A nanobody against orotate phosphoribosyltransferase

How can a binder hold a surface where helices give way to loops, and where much of what is on offer is backbone? That was the chemical problem at this site on orotate phosphoribosyltransferase. Exposed amides and carbonyls need well-placed hydrogen-bond partners, and here they lay among both charged and nonpolar side chains. The structures were modeled rather than measured, so every effect on binding is a prediction too.

The target sequence: MNSKRNPGNLANPGNPVNPTPELTQQIRDVAYLTGEFKLRSGKISNFYWDKYRFESNPVLLSAIAKEMARRLPKGVDGLAGLELGGIPLATALSLQTGHPCYYVRKAPKDYGTCNLIEGGVPEGANLVVIEDVITTAGQVCASIKQMRAEGLVVEHVIAAIDRQAGGAERINALGCTFASVFTLAELAEIN

The starting nanobody: QVQLVESGGGSVQAGGSLRLSCAASGRTDSLFVMAWFRQAPGKERENVAVILLKVDITYYAESVKGRFTISRDNAKNTVYLQMNSLKPEDTAVYYCAARTPGIRNYDKPESYDYWGQGTQVTVSS

Numbering runs sequentially along each chain and follows no antibody scheme. At the outset, the nanobody's CDR1 and CDR2 met the target around Leu95 to Gly98, with CDR2 also reaching Lys66 to Lys74 and the loop near Asn15. CDR3 lay along the target's Lys74 to Asp77 and against Gly98 and His99. Each candidate carried one or two replacements in the nanobody and was compared with the reference, the best design up to that point.

The first candidate combined T58L with P101Y, and its predicted binding was weaker. In CDR2, Thr58 had hydrogen-bonded through its backbone to the target's Asn15, while Pro101 in CDR3 only grazed the target's Gly98. The candidate had no reliable bound position. Losing proline's rigidity may have loosened CDR3, but either replacement could have been responsible.

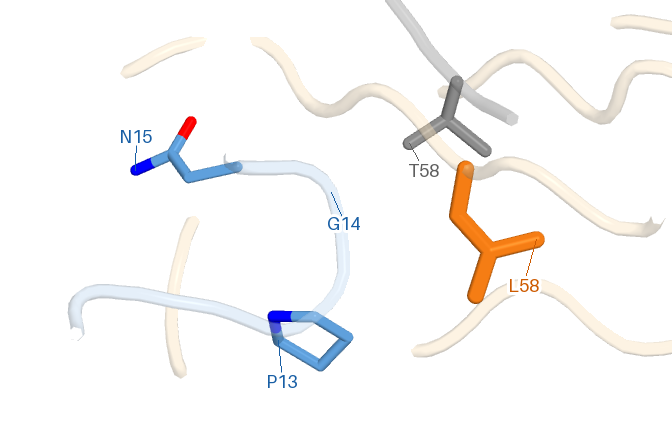
T58L near the target's Pro13, Gly14 and Asn15, with the old side chain gray, the new one orange and target residues blue. In every panel, a dashed line is a polar contact in that particular model; the text goes by what most predictions agree on, which may be fewer bonds.

G102S with R104Y was expected to reduce affinity. In CDR3, Gly102 had made a backbone-to-backbone hydrogen bond with the target's Gly98, and Arg104 had rested against the target's Asp77 and Pro122. No dependable complex emerged. Serine restricts backbone angles that glycine allows, and tyrosine removes a positive charge beside an aspartate, so both were plausible liabilities.

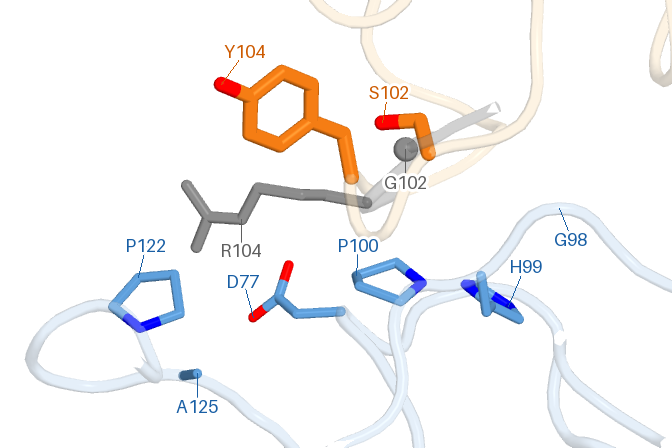
G102S and R104Y laid onto the reference pose, with target Asp77, Gly98, His99 and Pro122.

Y59S plus R104K gave a candidate expected to be a weaker binder, and its placement was uncertain. The ring of Tyr59 in CDR2 had touched the target's Asn12 and Lys74, a span serine is too short to cover. Lysine kept the charge at position 104 but lacked arginine's broad guanidinium group. The two effects could not be separated.

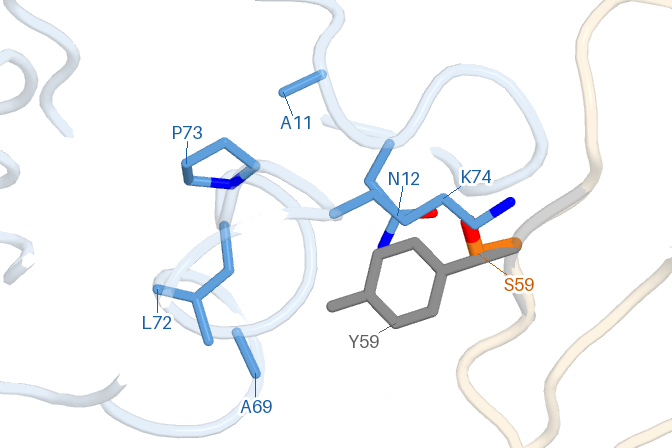
Y59S laid onto the reference pose, with target Asn12, Leu72, Pro73 and Lys74.

With V55I alone, predicted binding was weaker. Val55 in CDR2 had nestled against the target's helical residues Lys66 and Gln96. Isoleucine adds just one methylene, yet the model no longer settled on a clear arrangement, which suggests there was little spare room.

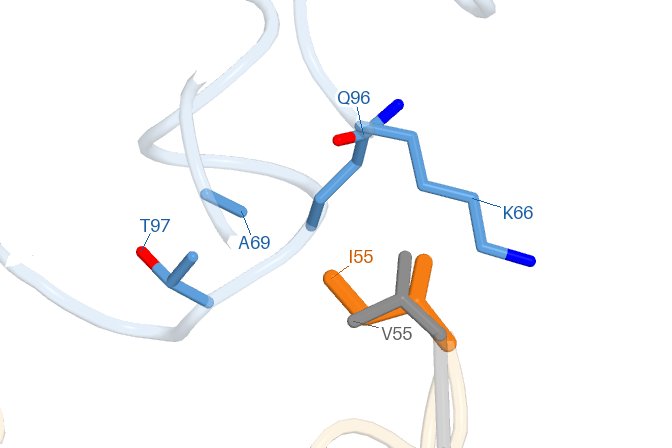
V55I beside the target's Lys66, Ala69, Gln96 and Thr97.

T58F was expected to enhance affinity, and this candidate became the reference. Phenylalanine kept the backbone hydrogen bond that threonine had made to the target's Asn15. The threonine hydroxyl was evidently dispensable, but the contacts at this position did not explain the gain.

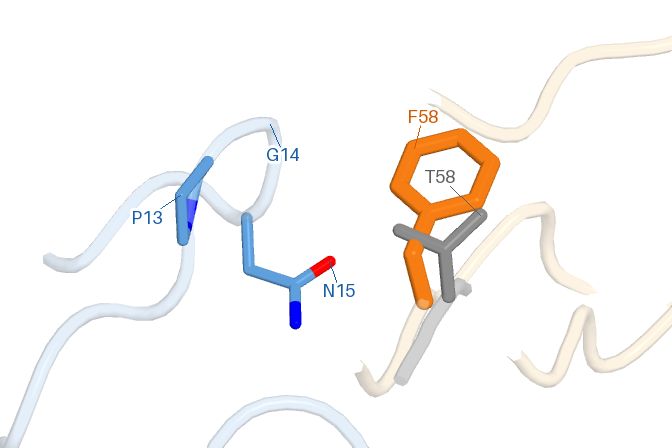
T58F beside the target's Pro13, Gly14 and Asn15.

F32Y together with K54I made predicted binding much stronger, and both were carried forward. Tyr32 in CDR1 lay against the target's Leu95 and Gly98, as phenylalanine had. Ile54 in CDR2 took over lysine's contact with the target's Gln96. Elsewhere, the nanobody's Tyr59 lost a hydrogen bond it had by then formed to the backbone of target Leu72. An uncharged side chain may be cheaper to bury against this helix end than lysine, but neither replacement could be credited alone.

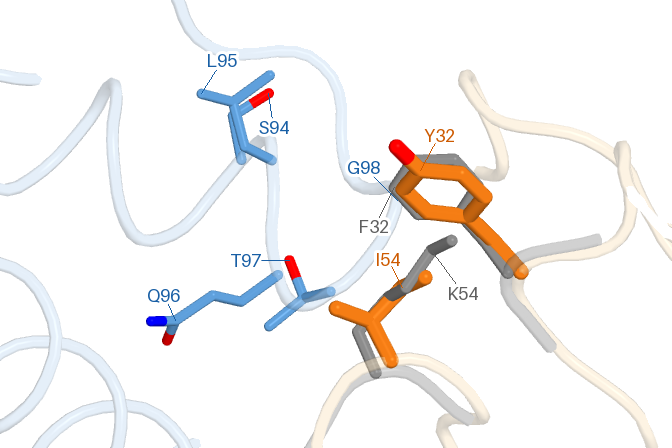
F32Y and K54I along the target's Ser94 to Gly98.

The candidate with P101T and N105K was expected to be a much weaker binder. Thr101, like proline, only brushed the target's Gly98. In CDR3, Asn105 had hydrogen-bonded to the backbone of target Gly75, whereas Lys105 formed a salt bridge with target Asp77 and a backbone pairing with Val76. The nanobody also shifted. Its framework Asn47 and CDR3 Asp107 lost their polar bonds to target Lys74, and its Tyr59 lost a hydrogen bond to the backbone of target Ala69. An attractive new ion pair was no guarantee for the whole interface.

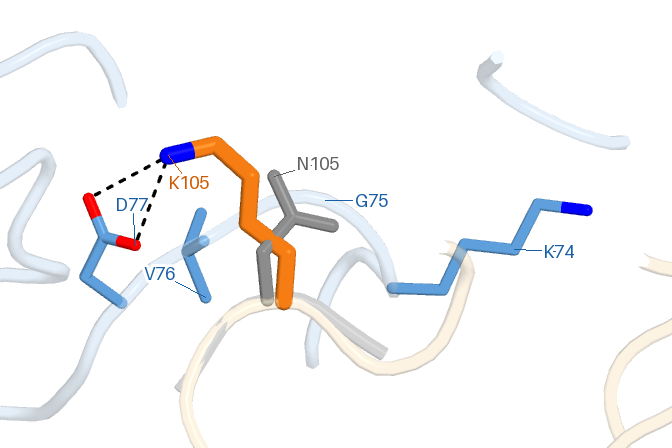
N105K beside the target's Lys74, Gly75, Val76 and Asp77.

Pairing P101T with G102S was expected to reduce affinity sharply. The candidate could not be placed with confidence, so the backbone bond from position 102 to target Gly98 was no longer assured. Proline followed by glycine often shapes a tight turn, and replacing both may have disturbed the way CDR3 presented its backbone.

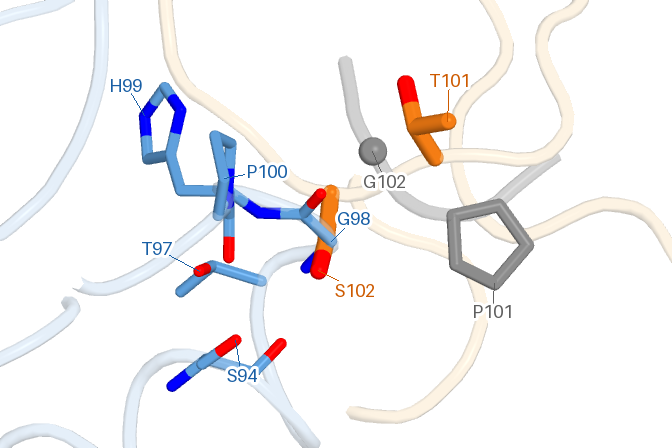
P101T and G102S laid onto the reference pose, with target Thr97, Gly98, His99 and Pro100.

For I103K, predicted binding was much weaker. Ile103 in CDR3 had rested on the target's Gly98 and hydrogen-bonded through its backbone to Gly98 and His99. Lysine made only glancing contact there, and the nanobody's Tyr32 came away from target Leu95. A side chain can therefore matter even when the bonds belong to the backbone, perhaps here because branched isoleucine held the loop in shape.

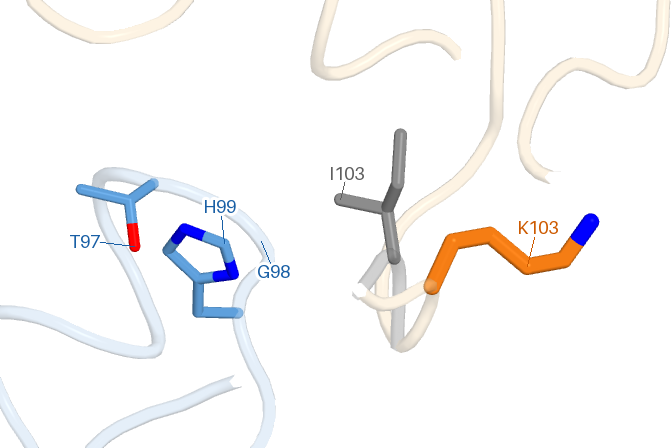
I103K beside the target's Thr97, Gly98 and His99.

L52P with I54Y produced a candidate expected to bind much more weakly, with no trustworthy position on the target. The nanobody's Leu52 and Ile54 had covered the target's Thr97 and Gln96, respectively. Proline may have distorted CDR2, or the tyrosine ring may have crowded the helix.

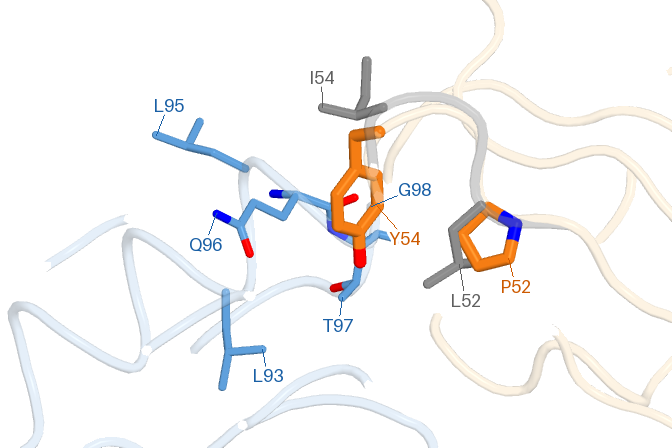
L52P and I54Y laid onto the reference pose, with target Leu95, Gln96, Thr97 and Gly98.

N105K with D113N gave stronger predicted binding, and the pair entered the reference. Lys105 again traded asparagine's bond to target Gly75 for a salt bridge with Asp77 and a backbone pairing with Val76. Position 113 in CDR3 made no lasting target contact before or after. The nanobody's Asn47, Asp107 and Tyr59 lost the same bonds as with P101T and N105K, but now Tyr59 regained its bond to target Leu72. That comparison cast suspicion on P101T in the earlier decline, although D113N may have helped indirectly here.

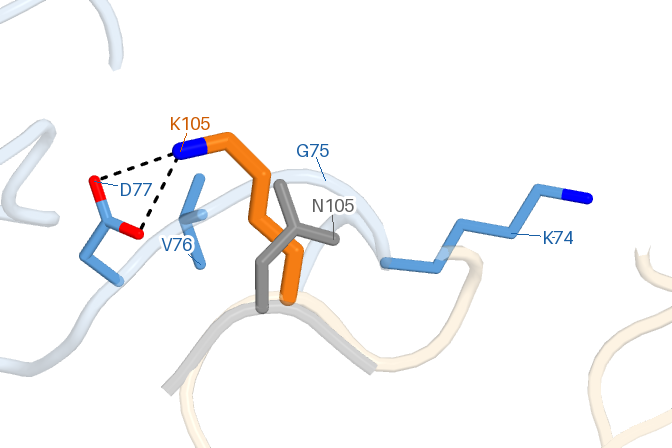
N105K with the target's loop from Lys74 to Asp77.

K105E plus D107T was expected to reduce affinity greatly. The nanobody's Lys105 had paired with target Asp77, and its Asp107 had still touched target Lys74. The bound arrangement became uncertain. Glutamate would put like charges together at Asp77, while threonine would remove an opposite charge near Lys74, so either could have hurt.

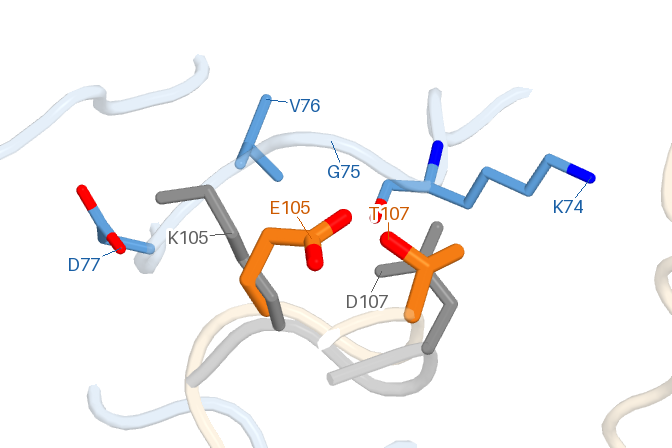
K105E and D107T beside the target's Lys74 to Asp77.

K105Y by itself was expected to make a much weaker binder. Tyrosine still lay along the target's Gly75, Val76 and Asp77, but the salt bridge and this position's backbone pairing were gone. The nanobody's Arg104 took up the pairing with Val76 while leaving target Pro122, and its Tyr59 lost the bond to target Leu72. Covering this loop apparently could not substitute for complementing its charge.

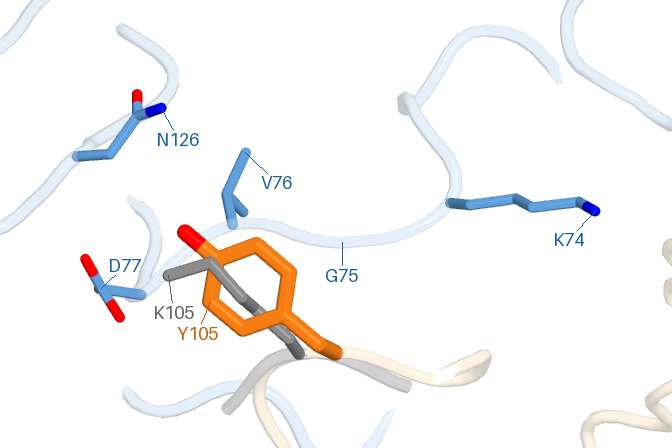
K105Y beside the target's Gly75, Val76 and Asp77.

With L52V and D107T, predicted binding was far weaker, and the model offered no convincing complex. Shortening the nanobody's Leu52 may have opened a gap over target Thr97, and replacing its Asp107 removed the carboxylate near target Lys74. D107T had now featured in two large declines, though never alone.

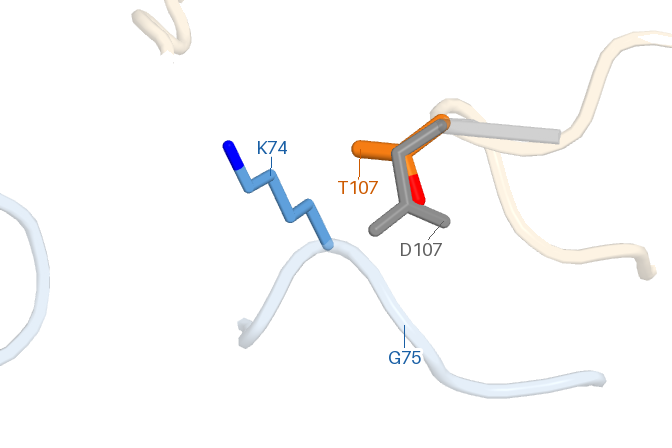
D107T laid onto the reference pose, with target Lys74 and Gly75.

G102T with Y106E was expected to lower affinity substantially. Thr102 lost glycine's backbone bond to target Gly98 and made only light contact. Tyr106 in CDR3 had linked both parts of the site, lying against the target's Lys74 and His99 and hydrogen-bonding to His99 and the backbones of Lys74 and Thr97. Glutamate offered just a bond to the backbone of target Gly75. The nanobody's Tyr59, Arg104 and Lys105 also lost contacts, suggesting a wider disturbance.

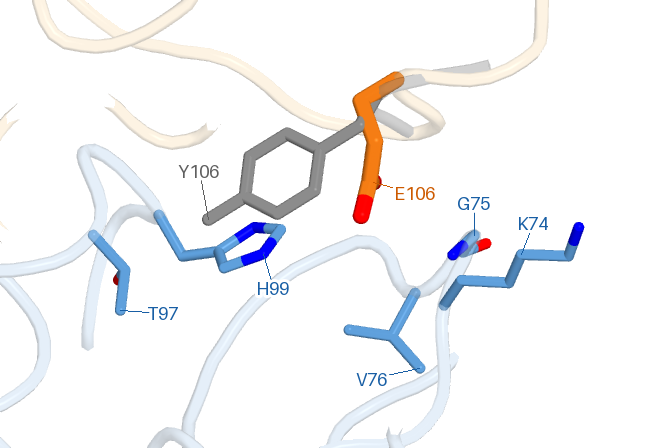
Y106E among the target's Lys74, Gly75, Thr97 and His99.

Y106Q alone left predicted binding much weaker. Glutamine preserved the backbone pairing with target Lys74 and the hydrogen bond to His99, but lost the ring's contact with Lys74 and the bond to the Thr97 backbone. The nanobody's Tyr59 also switched its hydrogen bond from target Leu72 to Ala69. Polarity seemed insufficient without tyrosine's reach and flat surface.

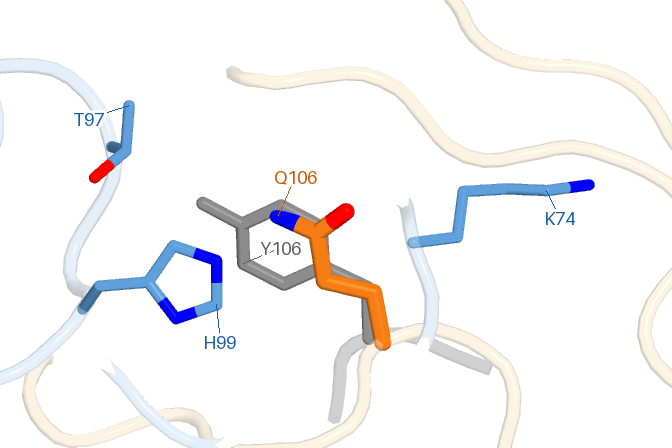
Y106Q among the target's Lys74, Thr97 and His99.

The candidate carrying R104W was expected to be a far weaker binder. Arg104 had touched target Pro122 and by now formed a salt bridge with Asp77. Tryptophan lay against target His99 instead. The nanobody's Ile103 moved over to Asp77 and Pro122, giving up its backbone bonds to target Gly98 and His99. Exchanging the charge for a bulky ring appeared to pull this stretch out of register.

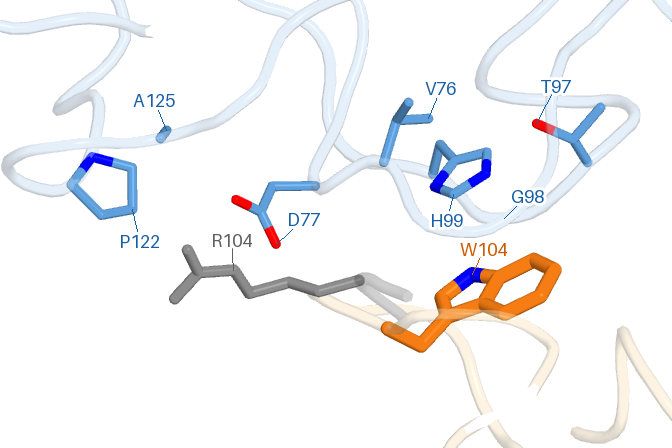
R104W among the target's Asp77, Gly98, His99 and Pro122.

Y32K with Y106I was expected to reduce affinity markedly. Lys32 hydrogen-bonded to the backbone of target Leu95, where the ring had lain, and still touched Gly98. Ile106 kept contact with target Lys74 but none of tyrosine's hydrogen bonds, and the nanobody's Lys105 lost its close fit against target Val76. Nonpolar bulk seemed insufficient at position 106, although Y32K may have shared the cost.

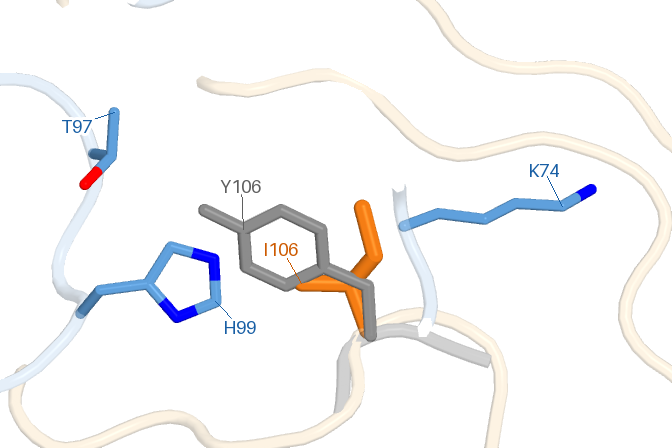
Y106I among the target's Lys74, Thr97 and His99.

The best design overall carried F32Y, K54I, T58F, N105K and D113N. Its modeled interface was well defined, and its predicted binding was much stronger than that of the starting nanobody.

Its sequence: QVQLVESGGGSVQAGGSLRLSCAASGRTDSLYVMAWFRQAPGKERENVAVILLIVDIFYYAESVKGRFTISRDNAKNTVYLQMNSLKPEDTAVYYCAARTPGIRKYDKPESYNYWGQGTQVTVSS

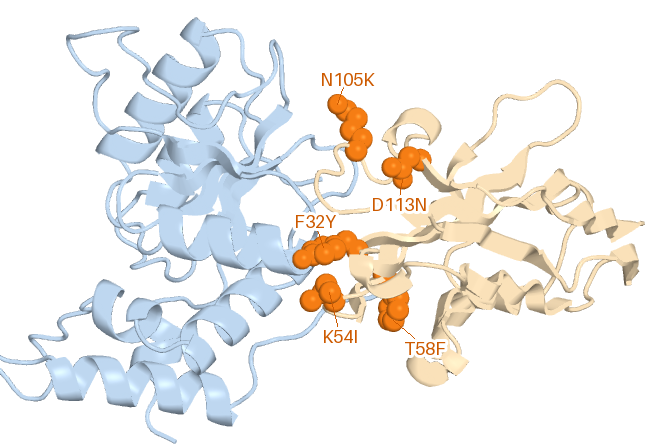
The final complex, with the target pale blue, the nanobody pale orange and side chains that differ from the start as orange spheres.

What did this target want from a binder? In CDR3, the predictions favored Arg104 and Lys105 as positive partners for target Asp77, and Tyr106 as a hydrogen-bonding ring between target Lys74, Thr97 and His99. They favored Ile103 for keeping the backbone bonded to target Gly98 and His99. Keeping the nanobody's Pro101, Gly102 and Asp107 also looked prudent, though these were only replaced alongside other residues.

Against the target's helices, the predictions favored an aromatic ring at nanobody position 32 and aliphatic side chains at 52, 54 and 55, with Val55 the clearest case of a size limit. Toward the target's loops they favored Phe58, for reasons that remained unclear, and retained Tyr59. They argued against trading the positive charges at 104 and 105 for aromatic bulk, putting lysine at 103, or settling at 106 for a side chain that did only part of tyrosine's job.